Designing an antibody against a thiamine diphosphokinase

An arginine sits near the end of a helix in our target, thiamine diphosphokinase from Urinicoccus, its positive charge carried on a long, partly greasy stem. Around it lie leucines, aromatic rings, glutamates and lysines.

The target sequence, which may be one domain of the enzyme: MKVAIVSGGQAPPKEFLQQYRDWYIIAADSGVHCLLEAGIDPQQVIGDLDSIDSQDLKILEDKGIKIKSFPKEKDETDTHLCLLEAIRLQAESIHILACFGRRFDQTLAHLALLEIAHDYKITCSLVDQENKVEFLSPGKYQVSKDGYQYLSLVPVTESITVSLYHMKYPLERENLYRKKSQGISNEILDQEGTIKLHKGKAYLIHSNDKKR

The starting antibody Fv: VH: DVQLQESGPSLVKPSQTLSLTCSVTGDSIKRGFNSWIRKFPGNRLEYMGYVLLDGYTDYNPSLKSRISITRDTSKNQYYLDLNSVTTEDTATYYCANGGFAYWGQGTLVTVSA VL: DIVLTQSPATLSVTPGNSVSLSCRASQSIDNVLHWYQQKSHESPRLLIKYANELLSGIPSRFSGSGSGTDFTLSINSVETEDFGMYFCQQNVFFEVTFGGGTKLEIK

Folding the sequences together gives this model.
Amino acid sequence: MKVAIVSGGQAPPKEFLQQYRDWYIIAADSGVHCLLEAGIDPQQVIGDLDSIDSQDLKILEDKGIKIKSFPKEKDETDTHLCLLEAIRLQAESIHILACFGRRFDQTLAHLALLEIAHDYKITCSLVDQENKVEFLSPGKYQVSKDGYQYLSLVPVTESITVSLYHMKYPLERENLYRKKSQGISNEILDQEGTIKLHKGKAYLIHSNDKKR
Amino acid sequence: DVQLQESGPSLVKPSQTLSLTCSVTGDSIKRGFNSWIRKFPGNRLEYMGYVLLDGYTDYNPSLKSRISITRDTSKNQYYLDLNSVTTEDTATYYCANGGFAYWGQGTLVTVSA
Amino acid sequence: DIVLTQSPATLSVTPGNSVSLSCRASQSIDNVLHWYQQKSHESPRLLIKYANELLSGIPSRFSGSGSGTDFTLSINSVETEDFGMYFCQQNVFFEVTFGGGTKLEIK
């Protein structure tokens, strides 16, 4: 099962959302709005009734789409609760959309959700038009461009030890430090590149320059 | 190979607390929704709740006022406490994990005076 | 709450014949319905997840179908080891509910 979570950040274009219409979709809070505008019905909506527009609430009611509220859950965000539901549904792959922009504190909190999914051995990515963010622990990974120009490793730990093959800037058992701008804007040369993460933890970020 | 095993008393008096332990071997409780389910006489199954690795819990609303599910990740165990039991809590109690792919063998708990 | 209604409550069958067991949900649960077998003095055994995905090690005579509110478990050419209780279960919307069960017994 593939699950898409639509958060309440910057809404992606309607065309971007269409690639997910056959996924199991869970909307967090106001994230339901962009789905309804795109003509896509979520399977679940999680959020506070006060945070969802009254017109959207009427549409959801008319379509028989239920909203689950957790007014006493003060430690978890609604996006976090959507992630827990996806894990409980035994999702194999999770994409979290509309998770960047607006409040930077929420964007940083969404990065932690990648680590939670990783603890459950579930592939999870934060995705928008220009970015795809994943969390890596030590291991060997085959990575493709996946429609993105650049590939970056951003250390989560103080440092990481990494080898990179079939990339514009190859590395052999090199240390990258969190406080240095290292491992940014690499490029996969062929169909796939190889990442060997020997020590430490990192975000893997596929990215593009913004289209004008 | 994942195995779950319930342990605890087989007899509890009304108004007392029913306390059970689920011991997990072959995998860590970190990987699943560590759940309790009970089966009443007459073959009715009831989901009771779960606990996650970070301590997050979810309980059946009918039990929420008297249930507590906790875990100890260092022992690879999780626990059920059901307060203020009555004879209607007589059931076979199961622990389950892995989207209910893995079940313990069950333990019958009788509530009687 | 989502209610799962199983029918019939009891189904008598001669080994070698085929049967179908019904589970109906009170509202749409898409394909998030799972089927379990429980024999006397045993724990429940997961047979089918997501309406039609047969678990590894389960005989191919078992199959599932349905989506939305109406679901069916089929057993082609019932064997003597198949007698027992069958439960459906759903887990959408932070809920977990089980059906009341169908007892499959020898005719």

Heavy and light residues are numbered sequentially along each chain. All structures and binding outcomes here are computed, and none is measured. The starting design, which has no reliable pose on the target, is the current lead until a variant beats it.

Trial 1. Is the heavy L53I + light F93Y variant worse at binding than the current lead? Prediction: yes, worse. The edits move a side-chain branch in CDR-H2 and add a hydroxyl to a ring in CDR-L3. Neither design docks convincingly, so contacts cannot explain the drop. Both edits are discarded.

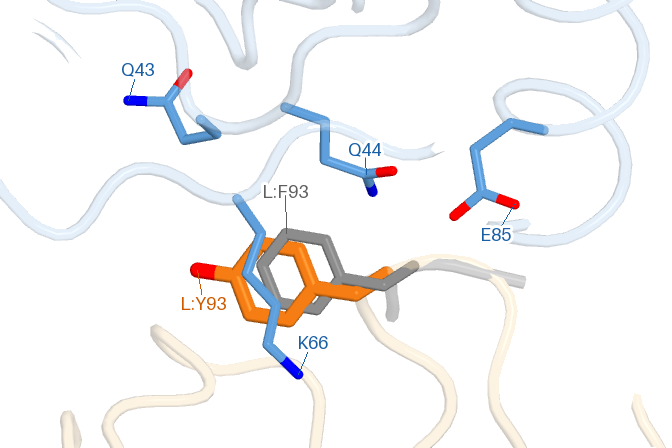
Light F93Y is shown near target Q43, Q44, K66 and E85, with the old side chain gray, the new one orange and target residues blue. In every panel, a dashed line is a polar contact in that particular model; the text goes by what most predictions agree on, which may be fewer bonds.

Trial 2. What is the verdict on light N91D + E95T? Prediction: unfavorable, with weaker binding. CDR-L3 gains a negative charge at one position and loses one at another. The pose stays uncertain, neither edit can be singled out, and the starting design remains the current lead.

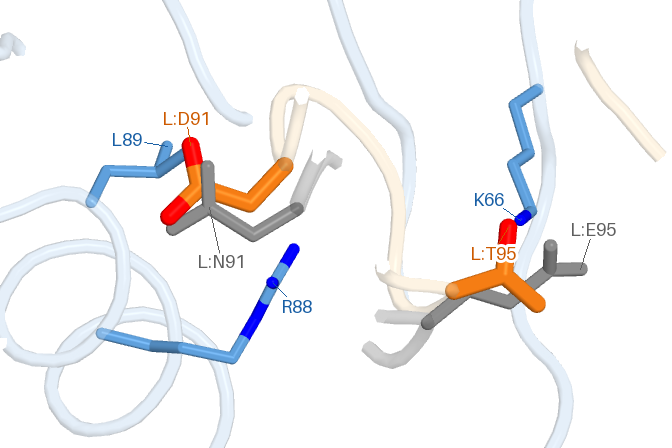
Light N91D + E95T is shown with target K66, R88 and L89.

Trial 3. Will heavy L52R + light V96H bind the target less well? Prediction: yes, less well. Hydrophobic side chains in CDR-H2 and CDR-L3 become larger and more polar. With no trustworthy pose before or after, the cause is unclear, and neither edit is kept.

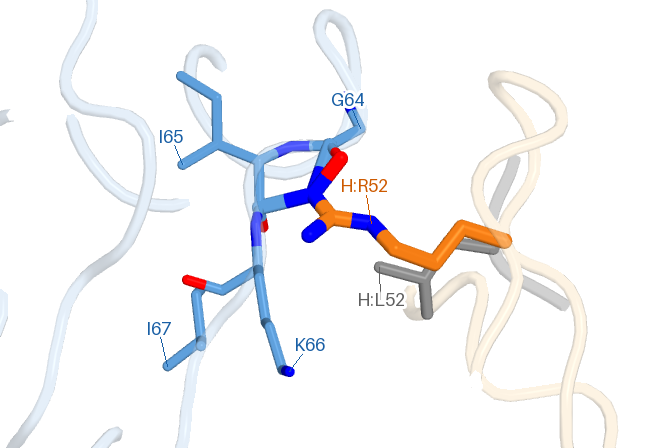
Heavy L52R is shown near target G64, I65, K66 and I67, with the old binder laid onto the new pose.

Trial 4. Does heavy D58E + light N91F make a better binder? Prediction: yes, far better. A defined pose now emerges. In CDR-H2, heavy E58 forms a salt bridge with target K74, perhaps helped by glutamate's longer reach. In CDR-L3, light F91 rests against target L89 and makes a backbone hydrogen bond to target R88. A ring plausibly suits that leucine better than a polar amide does. The edits arrive together, so we cannot divide the credit. Both enter the current lead.

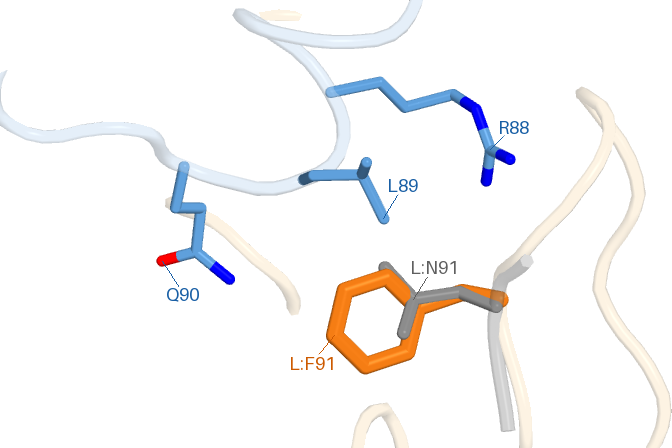
Light N91F is shown with target R88, L89 and Q90.

Trial 5. Does light Y50F + F91R bind worse than the current lead? Prediction: no, they are comparable. In CDR-L2, light F50 still touches target M1 but lacks the tyrosine's hydrogen bond to the target L89 backbone. Light R91 keeps the backbone bond to target R88 and trades packing on L89 for a hydrogen bond to Q90.

Elsewhere, heavy F33 picks up target I87 and Y120, while heavy L53 leaves target Y120 and light V32 leaves target L89. Gains and losses may cancel, and the current lead stands.

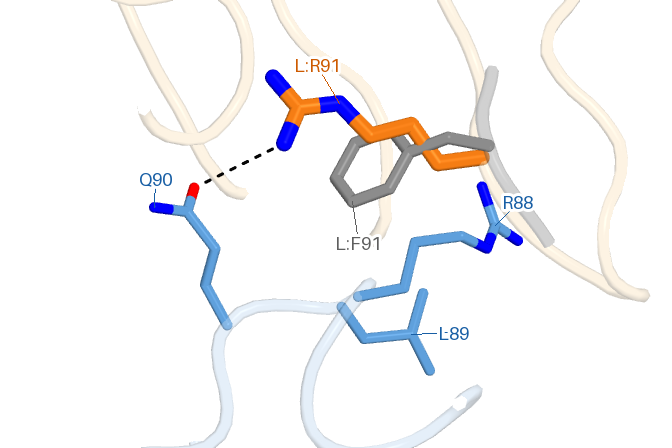
Light F91R is shown with target R88, L89 and Q90.

Trial 6. What does light F94G do to binding? Prediction: it becomes far weaker. In the current lead, this CDR-L3 ring nestles among target I46, K68, F70, L81 and E85, and its backbone hydrogen-bonds to E85. With glycine, the model no longer finds a dependable pose. The ring probably anchors the antibody in a largely hydrophobic pocket, which glycine would leave empty while also loosening the loop. Light F94 stays.

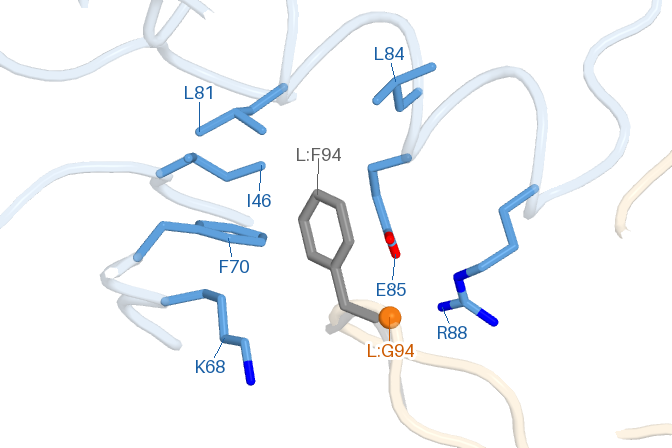
Light F94G is shown with target I46, K68, F70, L81, L84, E85 and R88.

Trial 7. Is light D30R + F91Y going to bind worse? Prediction: yes, worse. In CDR-L1, light R30 keeps the aspartate's contacts with target Y24 and Q43 and adds a hydrogen bond to Q43. Light Y91 retains the old contacts and also leans on target R88, while heavy F33 reaches target I87.

However, light F94 loses target L81, light E95 loses its backbone bond to target R88, and heavy L53 loses target Y120. Local gains may come at the cost of seating CDR-L3 less well, though neither edit is tested alone. Both are dropped.

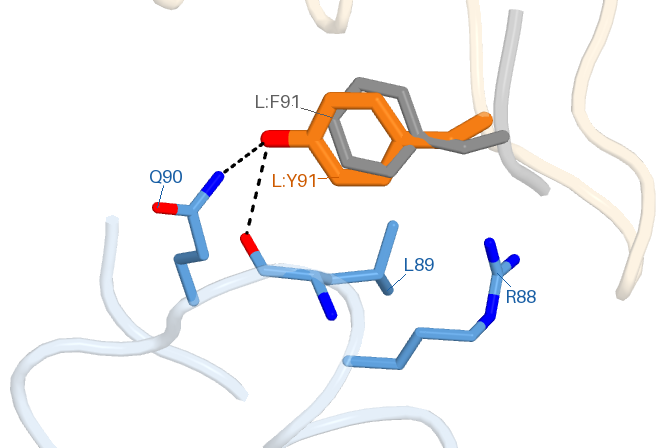
Light F91Y is shown with target R88, L89 and Q90.

Trial 8. Is the light Y50T version a better binder? Prediction: no, a far poorer one. The tyrosine lies against target M1 and hydrogen-bonds to the target L89 backbone, whereas the threonine variant has no settled pose. Threonine also carries a hydroxyl, but is probably too short to supply either contact. The edit is set aside.

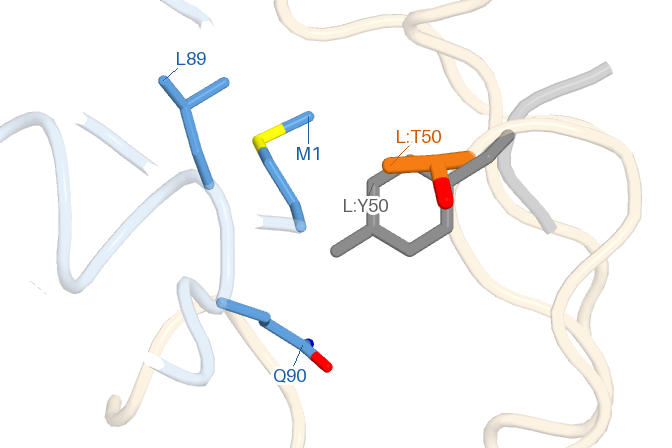
Light Y50T is shown with target M1, L89 and Q90.

Trial 9. Is light Y50F alone worse at binding than the current lead? Prediction: no, it is better. The hydrogen bond to target L89 goes, but the ring now packs against both target M1 and Q90. Heavy F33 gains target I87, while heavy L53 loses target Y120 and light F93 loses target K66.

Taken with the threonine result, this suggests that the ring matters here and the hydroxyl is dispensable. It also implies that light F91R offset this benefit in trial 5. Light Y50F joins the current lead.

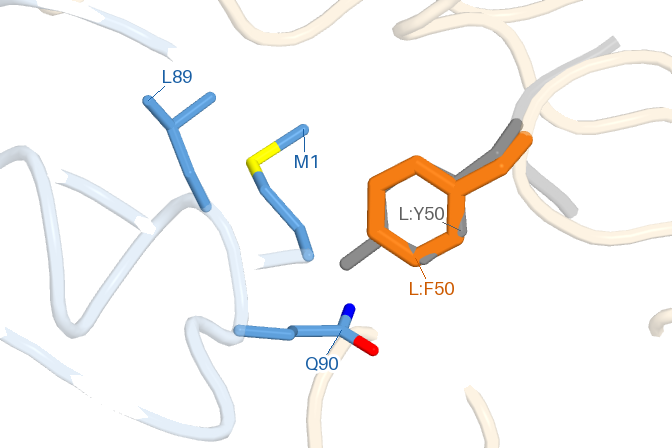
Light Y50F is shown with target M1, L89 and Q90.

Trial 10. What is the verdict on light F50Y + F93D? Prediction: unfavorable, with much weaker binding. Beforehand, light F50 covers target M1 and Q90, while light F93 lies on target Q44 and makes a backbone hydrogen bond to target E85. Afterward, no credible pose remains. Earlier designs docked with light Y50, so suspicion falls on the aspartate, although this pair cannot settle the matter. Neither edit is kept.

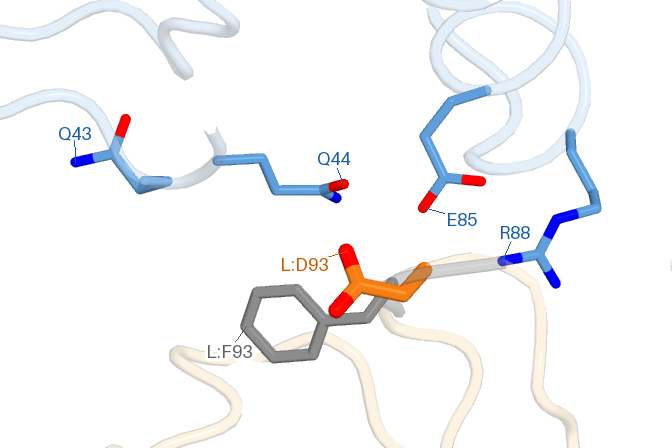
Light F93D is shown near target Q43, Q44, E85 and R88, with the variant laid onto the earlier design's pose.

Trial 11. Will light F93D by itself bind the target less well? Prediction: yes, far less well. This edit alone is enough to leave the pose unresolved. Aspartate removes the ring that meets target Q44 and would put a negative charge near target E85. Lost packing and repulsion are both plausible causes. Light F93 stays.

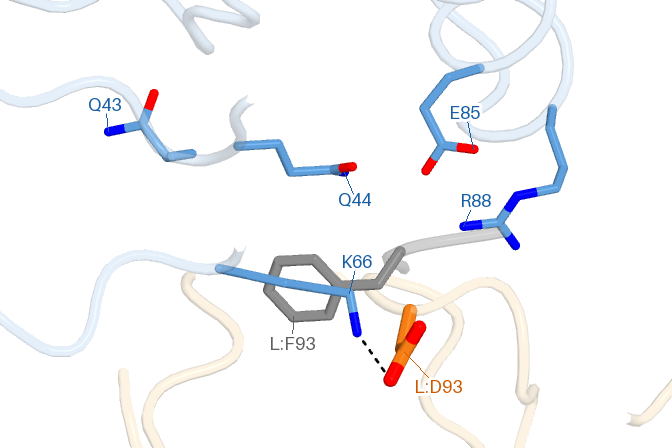
Light F93D is shown with target Q43, Q44, K66, E85 and R88.

Trial 12. Does heavy R31S make a better binder? Prediction: no, the two are on par. This CDR-H1 arginine packs against target K121, bringing two positive charges close together. Serine removes both the repulsion and the packing, and only grazes target D119 and Y120. The effects may balance, and the current lead keeps its arginine.

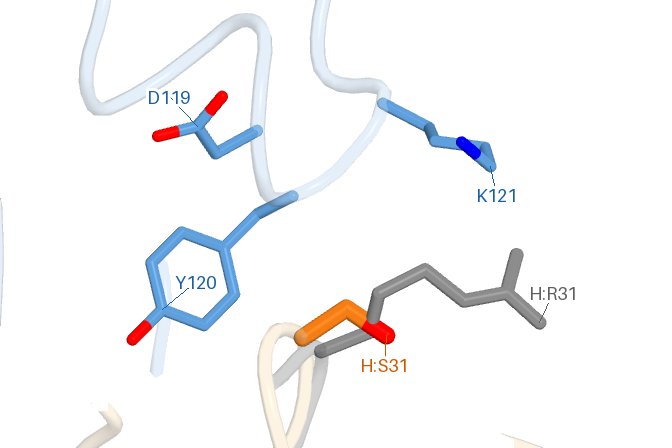
Heavy R31S is shown with target D119, Y120 and K121.

Trial 13. Is the light N31D variant worse at binding? Prediction: no, about equal. Either side chain at this CDR-L1 position merely brushes target M1, so the new charge seems to have little to act on. Light F93 regains contact with target K66 without a clear benefit, and the edit is not carried forward.

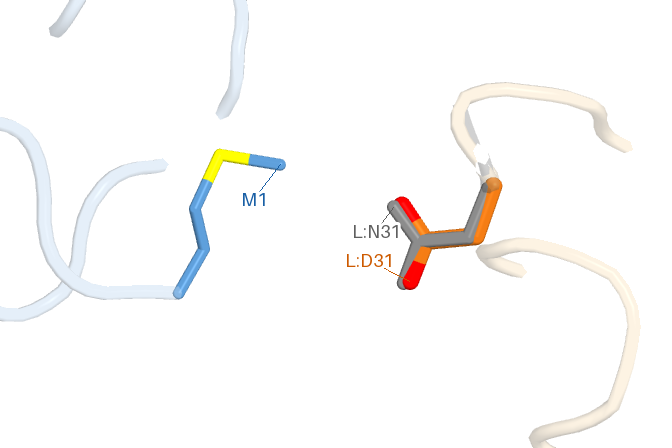
Light N31D is shown with target M1.

Trial 14. What is the verdict on heavy L52I? Prediction: favorable, with stronger binding. Both leucine and isoleucine press against target L84, so that contact alone does not explain the gain. Elsewhere, heavy R31 adds packing on target D119 and Y120, and light E95 forms a salt bridge with target K66. Branching closer to the backbone may let the antibody settle more snugly while preserving the hydrophobic match. The edit is kept.

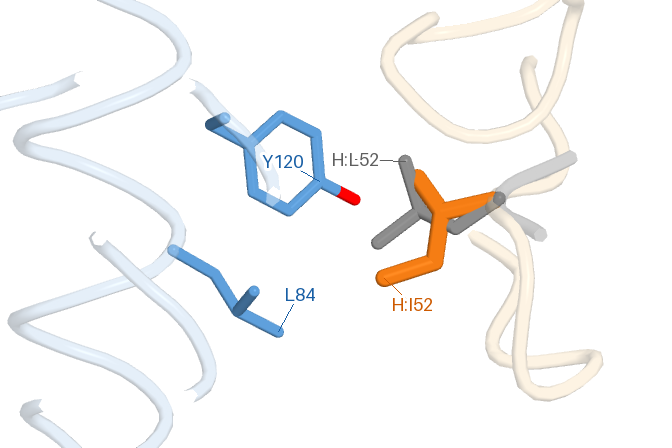
Heavy L52I is shown with target L84 and Y120.

The best design overall carries heavy L52I + D58E and light Y50F + N91F. It is predicted to bind far better than the start, though its modelled interface is only moderately certain.

Its sequence: VH: DVQLQESGPSLVKPSQTLSLTCSVTGDSIKRGFNSWIRKFPGNRLEYMGYVILDGYTEYNPSLKSRISITRDTSKNQYYLDLNSVTTEDTATYYCANGGFAYWGQGTLVTVSA VL: DIVLTQSPATLSVTPGNSVSLSCRASQSIDNVLHWYQQKSHESPRLLIKFANELLSGIPSRFSGSGSGTDFTLSINSVETEDFGMYFCQQFVFFEVTFGGGTKLEIK

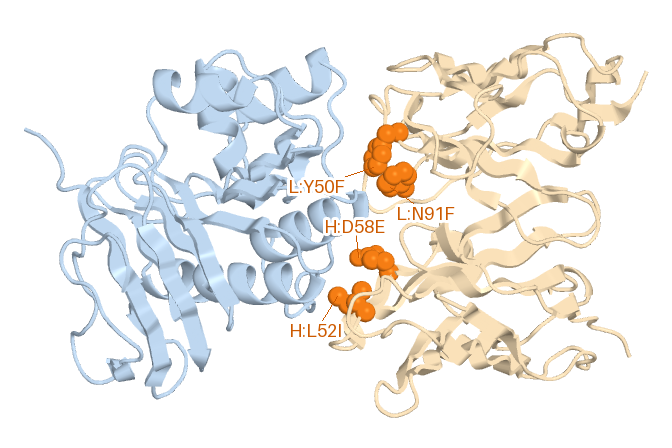
The whole final complex is shown with the target pale blue, the binder pale orange and side chains that differ from the start as orange spheres.

What does this target want? The predictions favor aromatic and hydrophobic side chains around its helix from L81 to L89. CDR-L3 carries much of the interface, with phenylalanines at light 94 in the pocket by target I46, F70 and L81, at light 93 against target Q44, and at light 91 against target L89. Backbone hydrogen bonds tie this loop to target E85 and R88. Phenylalanine is also favored at light 50, over target M1 and Q90, and isoleucine at heavy 52, against target L84.

In the final model, heavy F33 and Y50 also flank target R88, and heavy Y56 covers target L81 and L84. Glutamates at heavy 58 and light 95 pair with target K74 and K66. None of these positions is tested in isolation.

The predictions argue against replacing the rings at light 50, 93 and 94 with small side chains, including an acid near target E85, and against adding hydrogen bonds at the expense of packing. Heavy 31 and light 31 appear more forgiving.